# Designing a minibinder against FabZ

An exposed strand edge beside a helix poses two chemical problems at once. The strand offers backbone groups that need hydrogen-bond partners, while the surface around it mixes nonpolar side chains with charged ones. Such was the site on this target, the 3-hydroxyacyl-[acyl-carrier-protein] dehydratase FabZ from Rhodanobacteraceae.

Target sequence: MTDTASFVRPLRFDANHPSFAGHFPGRPIVAGVLMLEQAAEALRTWRGLGVRQVIDAKFLAPLLPDEDARVELDALGGRRYRFVVRRDDDVLVKGTLEASE

Starting minibinder, 84 residues: GVTIRVFREDGSIVVEIDDEDDNTGDELEIILIRDPNGNIFVDVAPEKLGLIEHFAPDIHFALGAPPEPEPLKPVFDVFERVLQ

Predicted starting complex, target first:
């Protein structure tokens, strides 16, 4: 494969998503753990790899229902992959994944 | 900001949360564990619970002082899916 050391996948949670019901009256947000799950799924889609650990993840801003965002992955070498969850130019979450294999 | 590590140790899922603004650098602020039997353990000073509000609101709410706790199992089920 002569192609890229990077990968991008769209990310969006509809306002009807079950995770919003009853959790935060008047201010629903996408839980940060779900964005980690999306980053792990992006790695599986891109490379067929599982995640052995989340080495670090910094949570900078919330994602709201019906907002369009994306997961960006970059290979760092070895089993390490950088991920960034971004809405427009704003970084919402960033960190490093260690692949299982 | 808040930095989070997630990994497995001896069959348990471990979540370590660190406050990047802390001068000690190496000191963990919050440790969450689900052992192989499904028991959940939390090591956190009450004043630090706000560190996880944005990341895992269900965990923050369940561990917070006032209202009704919510089950932590669904949040750890997400962590289990992450660590596949």
């Amino acid at each position: 494969m002569t192609d890229t050391a990077s990968f991008v996948r769209p990310l969006r949670f509809d306002a009807n998503h079950p995770s919003f019901a009853g959790h935060f009256p008047g201010r629903p947000i996408v839980a940060g753990v779900l964005m980690l799950e999306q980053a792990a799924e992006a790695l599986r889609t891109w490379r067929g790899l599982g995640v052995r650990q989340v080495i670090d993840a910094k949570f900078l801003a919330p994602l709201l229902p019906d907002e369009d965002a994306r997961v960006e992955l970059d290979a760092l070498g070895g089993r390490r992959y950088r991920f960034v969850v971004r809405r427009d130019d704003d970084v919402l979450v960033k960190g490093t994944l260690e692949a299982s294999e | 900001g808040v930095t989070i590590r997630v990994f497995r140790e001896d069959g348990s899922i471990v979540v370590e949360i660190d406050d990047e603004d802390d001068n000690t650098g190496d000191e963990l602020e919050i440790i969450l564990i689900r052992d192989p039997n499904g028991n959940i353990f939390v090591d956190v000073a009450p004043e630090k619970l706000g560190l996880i509000e944005h990341f895992a609101p269900d965990i923050h709410f369940a561990l917070g002082a006032p209202p009704e706790p919510e089950p932590l199992k669904p949040v750890f089920d997400v962590f289990e899916r992450v660590l596949q």

All structures and effects on binding here came from computation, so they are plausible estimates and not measurements.

At the start, the binder's first strand paired with target V54 and A57, its first helix lay against target I29, V33, L36 and F59, and its second helix covered target V33, L34, L36 and E37. Each round made one replacement in the binder, starting from the running best.

## Round 1: E70->I

E70->I, in the second helix, was predicted to diminish binding. Neither side chain held a steady contact with the target, and a new contact between binder T3 and target K58 did not explain the loss.

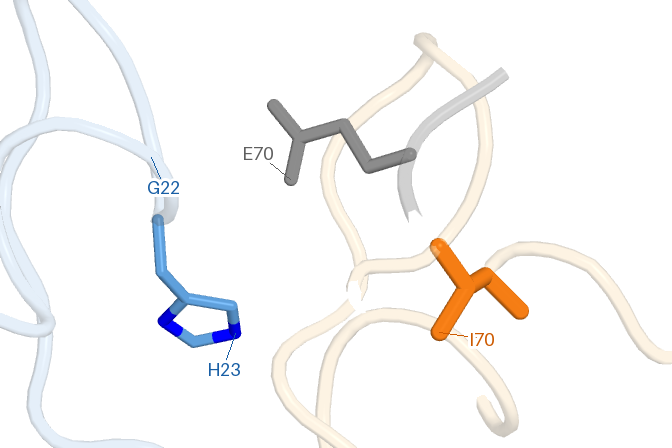
E70->I near target G22 and H23, with the old side chain gray, the new one orange and target residues blue. Dashes in these pictures mark polar contacts in a single prediction; some don't hold up in repeat predictions, and the text doesn't count them.

## Round 2: F79->W

F79->W, also in the second helix, was predicted to diminish binding sharply. Phenylalanine had rested on target V33, whereas the tryptophan variant could not be placed reliably. The larger ring probably lacked room.

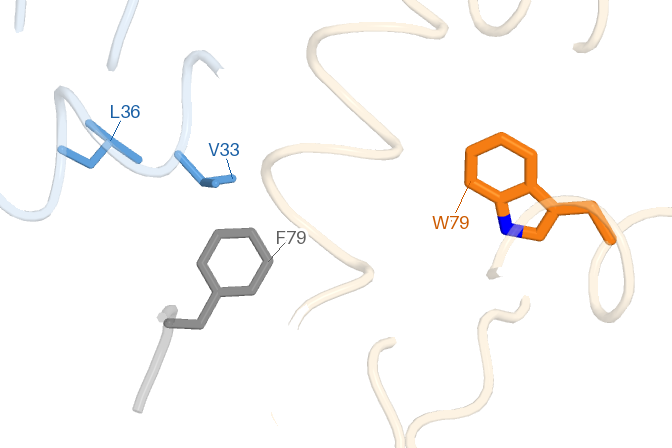
F79->W laid onto the earlier design's pose, beside target V33 and L36.

## Round 3: L83->K

In the binder's terminal loop, L83->K was predicted to diminish binding greatly. Leucine had lain against target Q53, and with lysine no dependable arrangement emerged. A charge may have been costly where a nonpolar side chain had been sheltered.

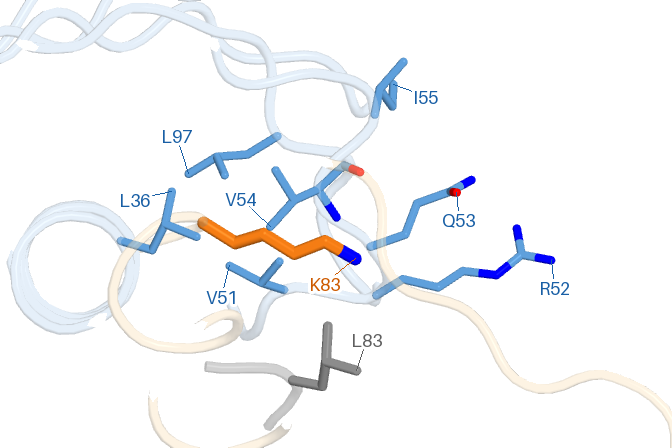
L83->K laid onto the earlier design's pose, with target L36, V51 to I55 and L97.

## Round 4: F79->L

F79->L was predicted to boost binding and became the running best. Leucine touched target V33 just as phenylalanine had. Together with the tryptophan result, this suggested a tight nonpolar space better suited to a smaller aliphatic group than to a ring.

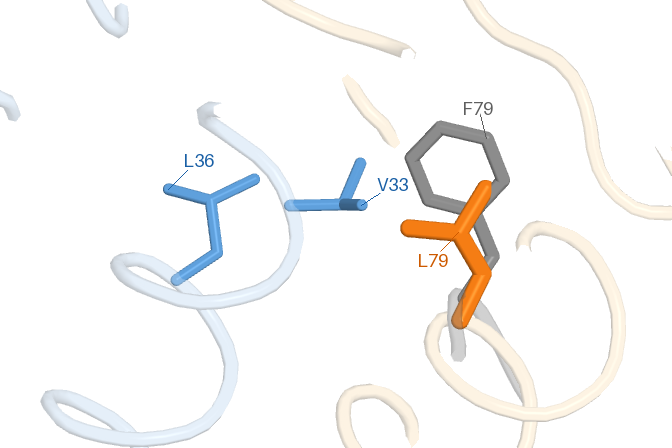
F79->L beside target V33 and L36.

## Round 5: V78->I

Predicted binding was essentially unchanged by V78->I in the second helix, so valine stayed. Both side chains met target V33, L34 and E37. Isoleucine shares valine's branch at the beta carbon, and its extra carbon was apparently tolerated without benefit.

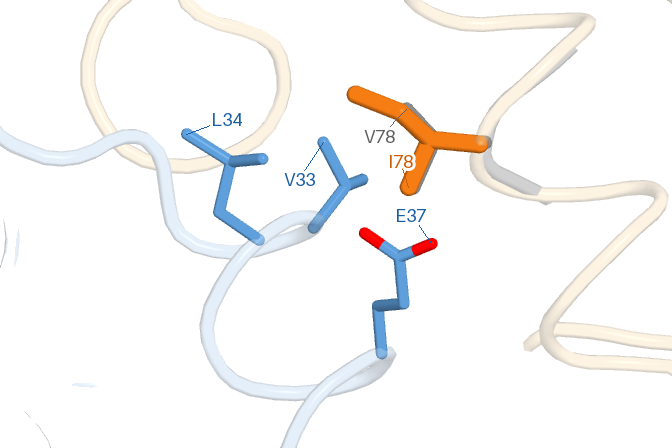
V78->I with target V33, L34 and E37.

## Round 6: R5->Y

On the first strand, R5->Y was predicted to diminish binding severely. In the running best, arginine hydrogen-bonded to target Q53 and lay along target I55, but the tyrosine variant had no trustworthy placement. A rigid ring presumably could not substitute for a flexible chain with a polar tip.

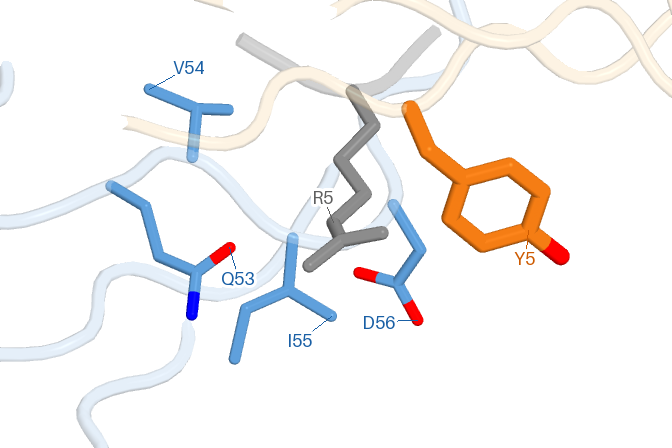
R5->Y laid onto the earlier design's pose, along target Q53 to D56.

## Round 7: H60->N

H60->N, in the first helix, left predicted binding about level and was not kept. Histidine sat against target F24 and I29, while asparagine only grazed target F24. That packing therefore seemed to contribute little.

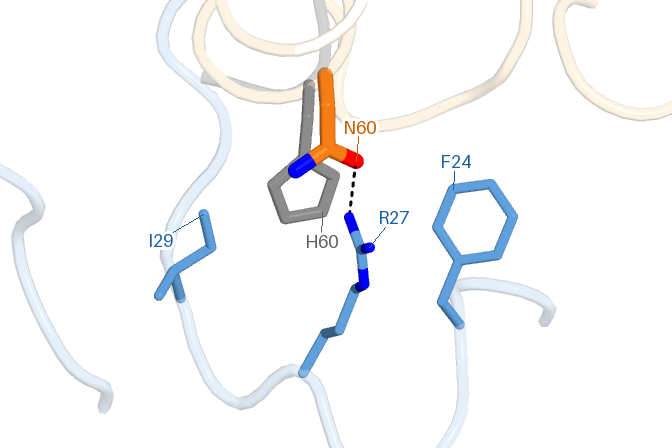
H60->N near target F24, R27 and I29.

## Round 8: R5->L

R5->L was predicted to diminish binding greatly. Arginine's contacts with target Q53 and I55 gave way to an uncertain placement. Leucine offers a nonpolar surface but no side-chain hydrogen bond, suggesting that packing alone was insufficient here.

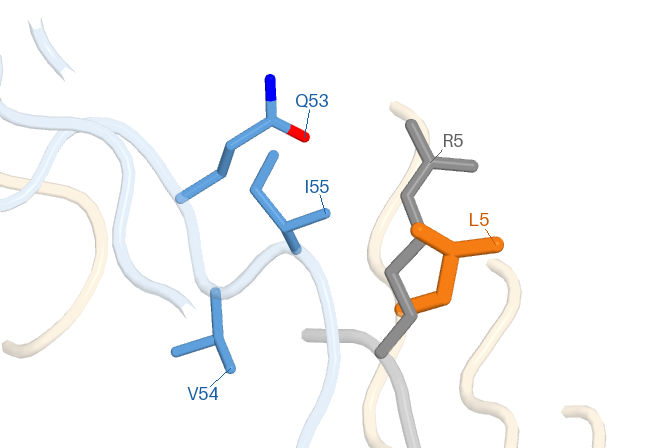
R5->L alongside target Q53, V54 and I55.

## Round 9: V78->W

With V78->W, binding was predicted to diminish steeply. Tryptophan still met target V33 and L34 but exchanged target E37 for S19. The binder shifted, and its F61 lost a backbone hydrogen bond to target G32 and contacts with target F59 and P62. Bulk in one helix appeared to dislodge the other.

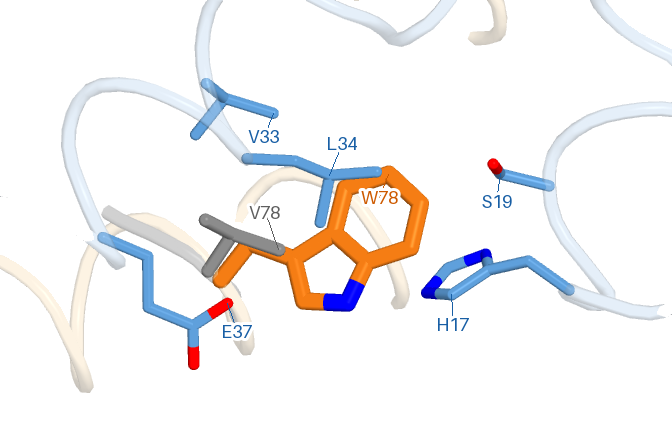
V78->W among target H17, S19, V33, L34 and E37.

## Round 10: G64->T

The loop replacement G64->T was predicted to diminish binding. Glycine's backbone had hydrogen-bonded to target H23, whereas threonine made no lasting contact. The binder moved, its H60 leaving target F24 and its F61 leaving target G32 and F59. The loop may have needed a backbone shape that glycine adopts more easily.

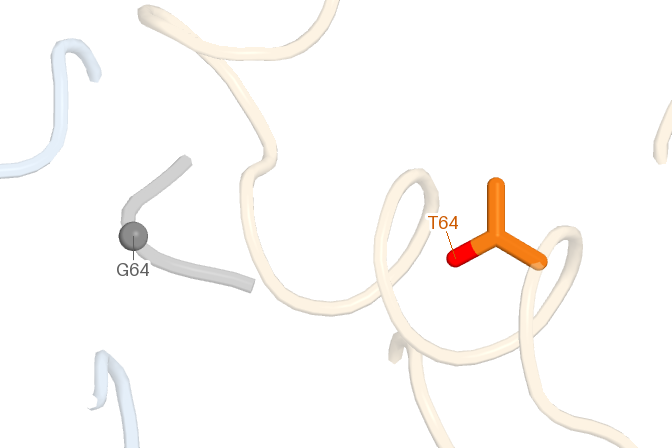
G64->T, with the old binder laid onto the new pose and no target residue near enough to draw.

## Round 11: V6->L

V6->L, on the first strand, was predicted to diminish binding. Leucine preserved both the backbone hydrogen bond and the packing with target V54. Elsewhere, binder V2 gained pairing with target F59, but binder V75 lost target V33. The longer side chain may have disturbed how strand and helix sat together.

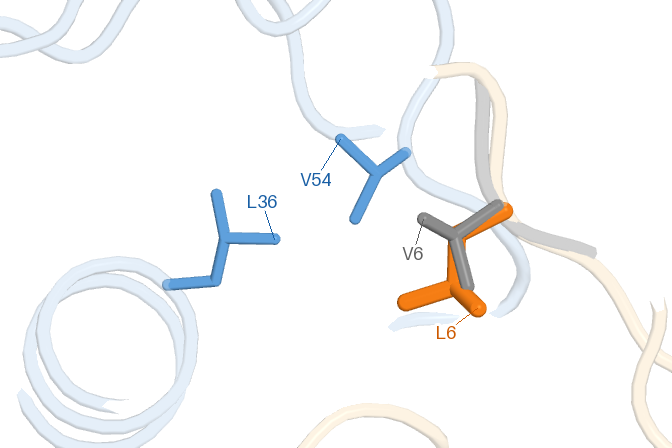
V6->L beside target L36 and V54.

## Round 12: V2->F

V2->F made no appreciable difference to predicted binding and was set aside. At the start of the first strand, valine only brushed target A57 and K58. Phenylalanine brushed target F59 as well, but apparently buried too little surface to matter.

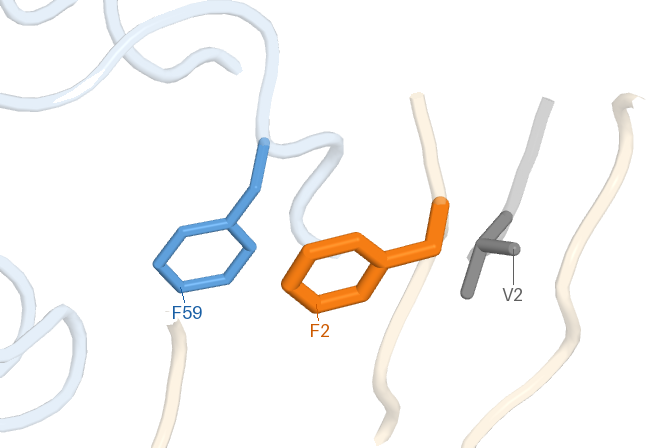
V2->F near target F59.

## Round 13: R5->E

The charge reversal R5->E was predicted to diminish binding. Glutamate kept the hydrogen bond to target Q53 and the contact with target I55, but the binder shifted. Its E53 reached target H23 and F24, while its H60 and F61 lost contacts. Retaining a hydrogen bond may explain why glutamate cost less than tyrosine or leucine.

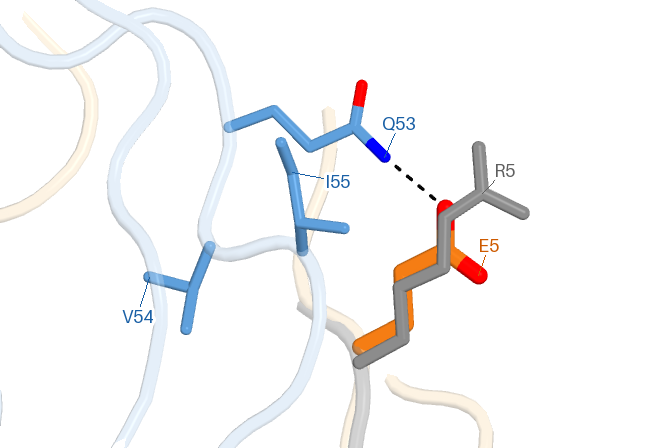
R5->E alongside target Q53, V54 and I55.

## Round 14: V6->M

V6->M was predicted to diminish binding strongly. Methionine maintained valine's contacts with target V54, yet the binder settled differently. Despite new contacts from binder V2 and E53, hydrogen bonds were lost between binder R5 and target Q53 and between binder F61 and target G32. As with leucine, extra length seemed hard to accommodate.

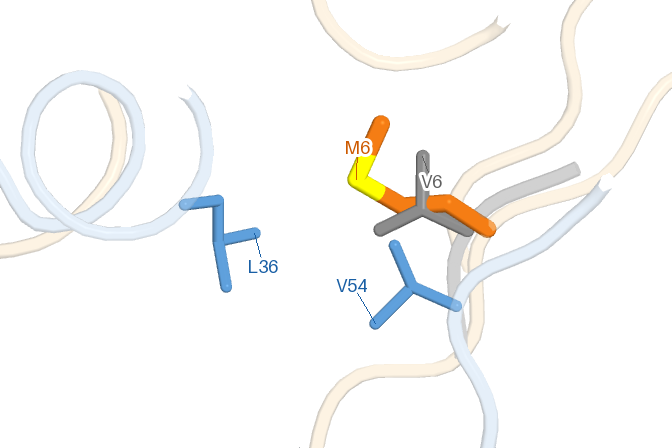
V6->M beside target L36 and V54.

## Round 15: V75->L

In the second helix, V75->L was predicted to diminish binding by a wide margin. Both residues touched target V33, so the contacts did not explain the loss. Crowding by the longer leucine was one possibility.

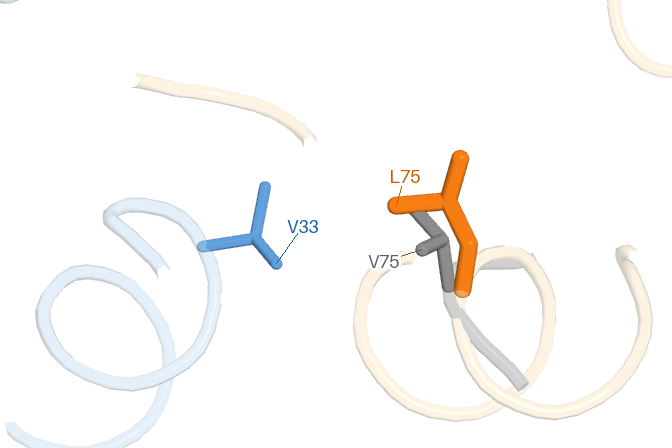
V75->L next to target V33.

## Round 16: V78->L

V78->L was predicted to diminish binding. Leucine still met target V33, L34 and E37, and binder V2 gained a backbone bond to target F59. However, binder T3, R5 and V82 lost contacts with target D56, Q53 and L36, respectively. Since the equally large isoleucine was tolerated, beta branching probably mattered.

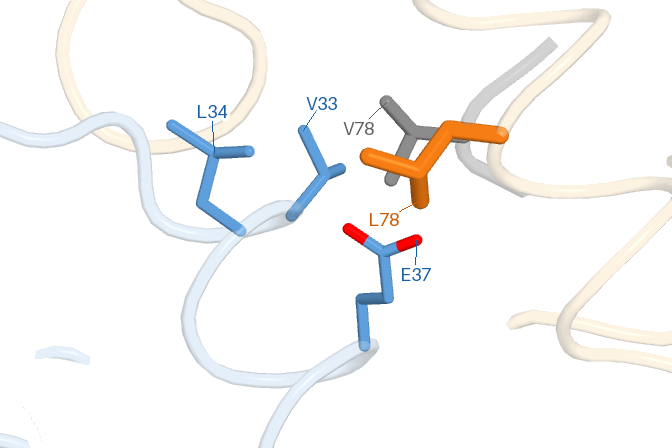
V78->L with target V33, L34 and E37.

## Round 17: F61->L

F61->L, in the first helix, was predicted to boost binding and joined F79->L in the running best. Leucine retained the backbone hydrogen bond to target G32 and the packing against target F59 and P62. With the partners unchanged, an easier fit for the smaller side chain was only an inference.

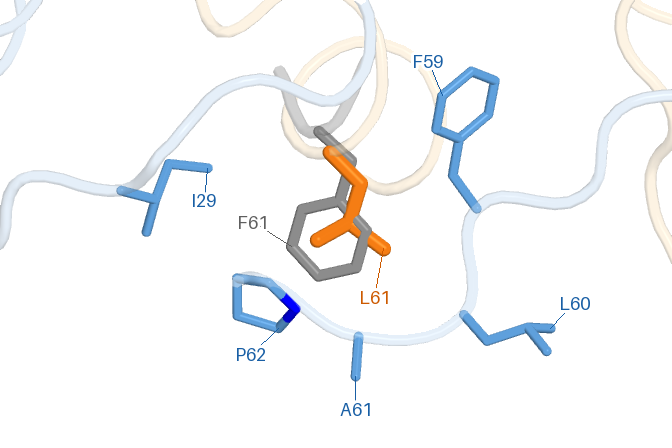
F61->L among target I29, F59, L60, A61 and P62.

## Round 18: E20->V

On the second strand, E20->V was predicted to boost binding and was carried forward. Glutamate had formed a salt bridge with target K58, while valine had no stable target contact. Binder V2 gained backbone pairing and packing with target F59, as binder T3 left target K58 and binder R5 lost its bond to target Q53. Exposed salt bridges often contribute little, so longer strand pairing may have outweighed these losses.

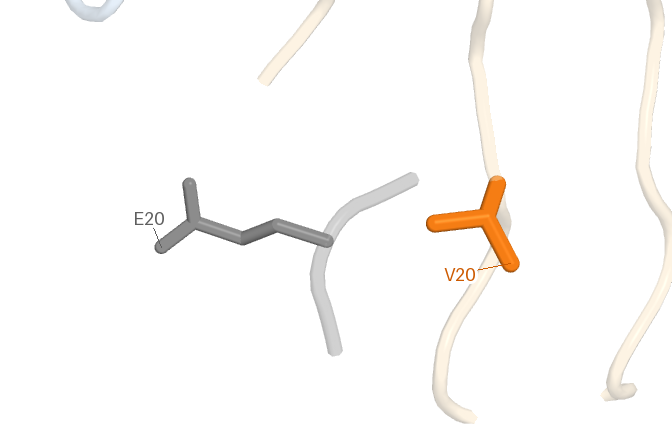
E20->V, with the old binder laid onto the new pose and no target residue near enough to draw.

## The final design: F79->L + F61->L + E20->V

The best variant combined F79->L + F61->L + E20->V. Together these replacements were predicted to boost binding greatly over the start, and the interface was modelled with confidence.

Final sequence: GVTIRVFREDGSIVVEIDDVDDNTGDELEIILIRDPNGNIFVDVAPEKLGLIEHFAPDIHLALGAPPEPEPLKPVFDVLERVLQ

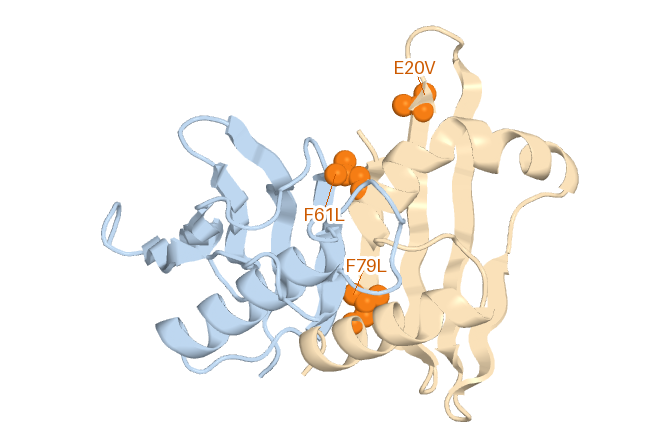
The final complex, with the target pale blue, the binder pale orange and side chains that differ from the start as orange spheres.

## What this target wanted from a binder

The predictions favored backbone pairing along the strand edge, with binder V2, I4 and V6 bonded to target F59, A57 and V54. Binder position 6 preferred valine to longer side chains. Position 5 did best with arginine, which in the final model hydrogen-bonded to the backbone of target I55.

In the first helix, binder L61 and A62 made backbone bonds at target G32 and V33 and covered target F59, with leucine favored over phenylalanine at 61. In the second, binder V75, V78 and L79 gathered around target V33. The preferred side chains were valine at 75, beta-branched valine or isoleucine at 78, and leucine at 79. Binder R81 added a salt bridge to target E37 and binder V82 covered target L36, though neither was varied.

The predictions argued against aromatic bulk at binder positions 78 and 79, lysine in place of L83, threonine in place of G64, and isoleucine in place of E70. Overall, they favored compact aliphatic side chains packed around well-preserved backbone hydrogen bonds.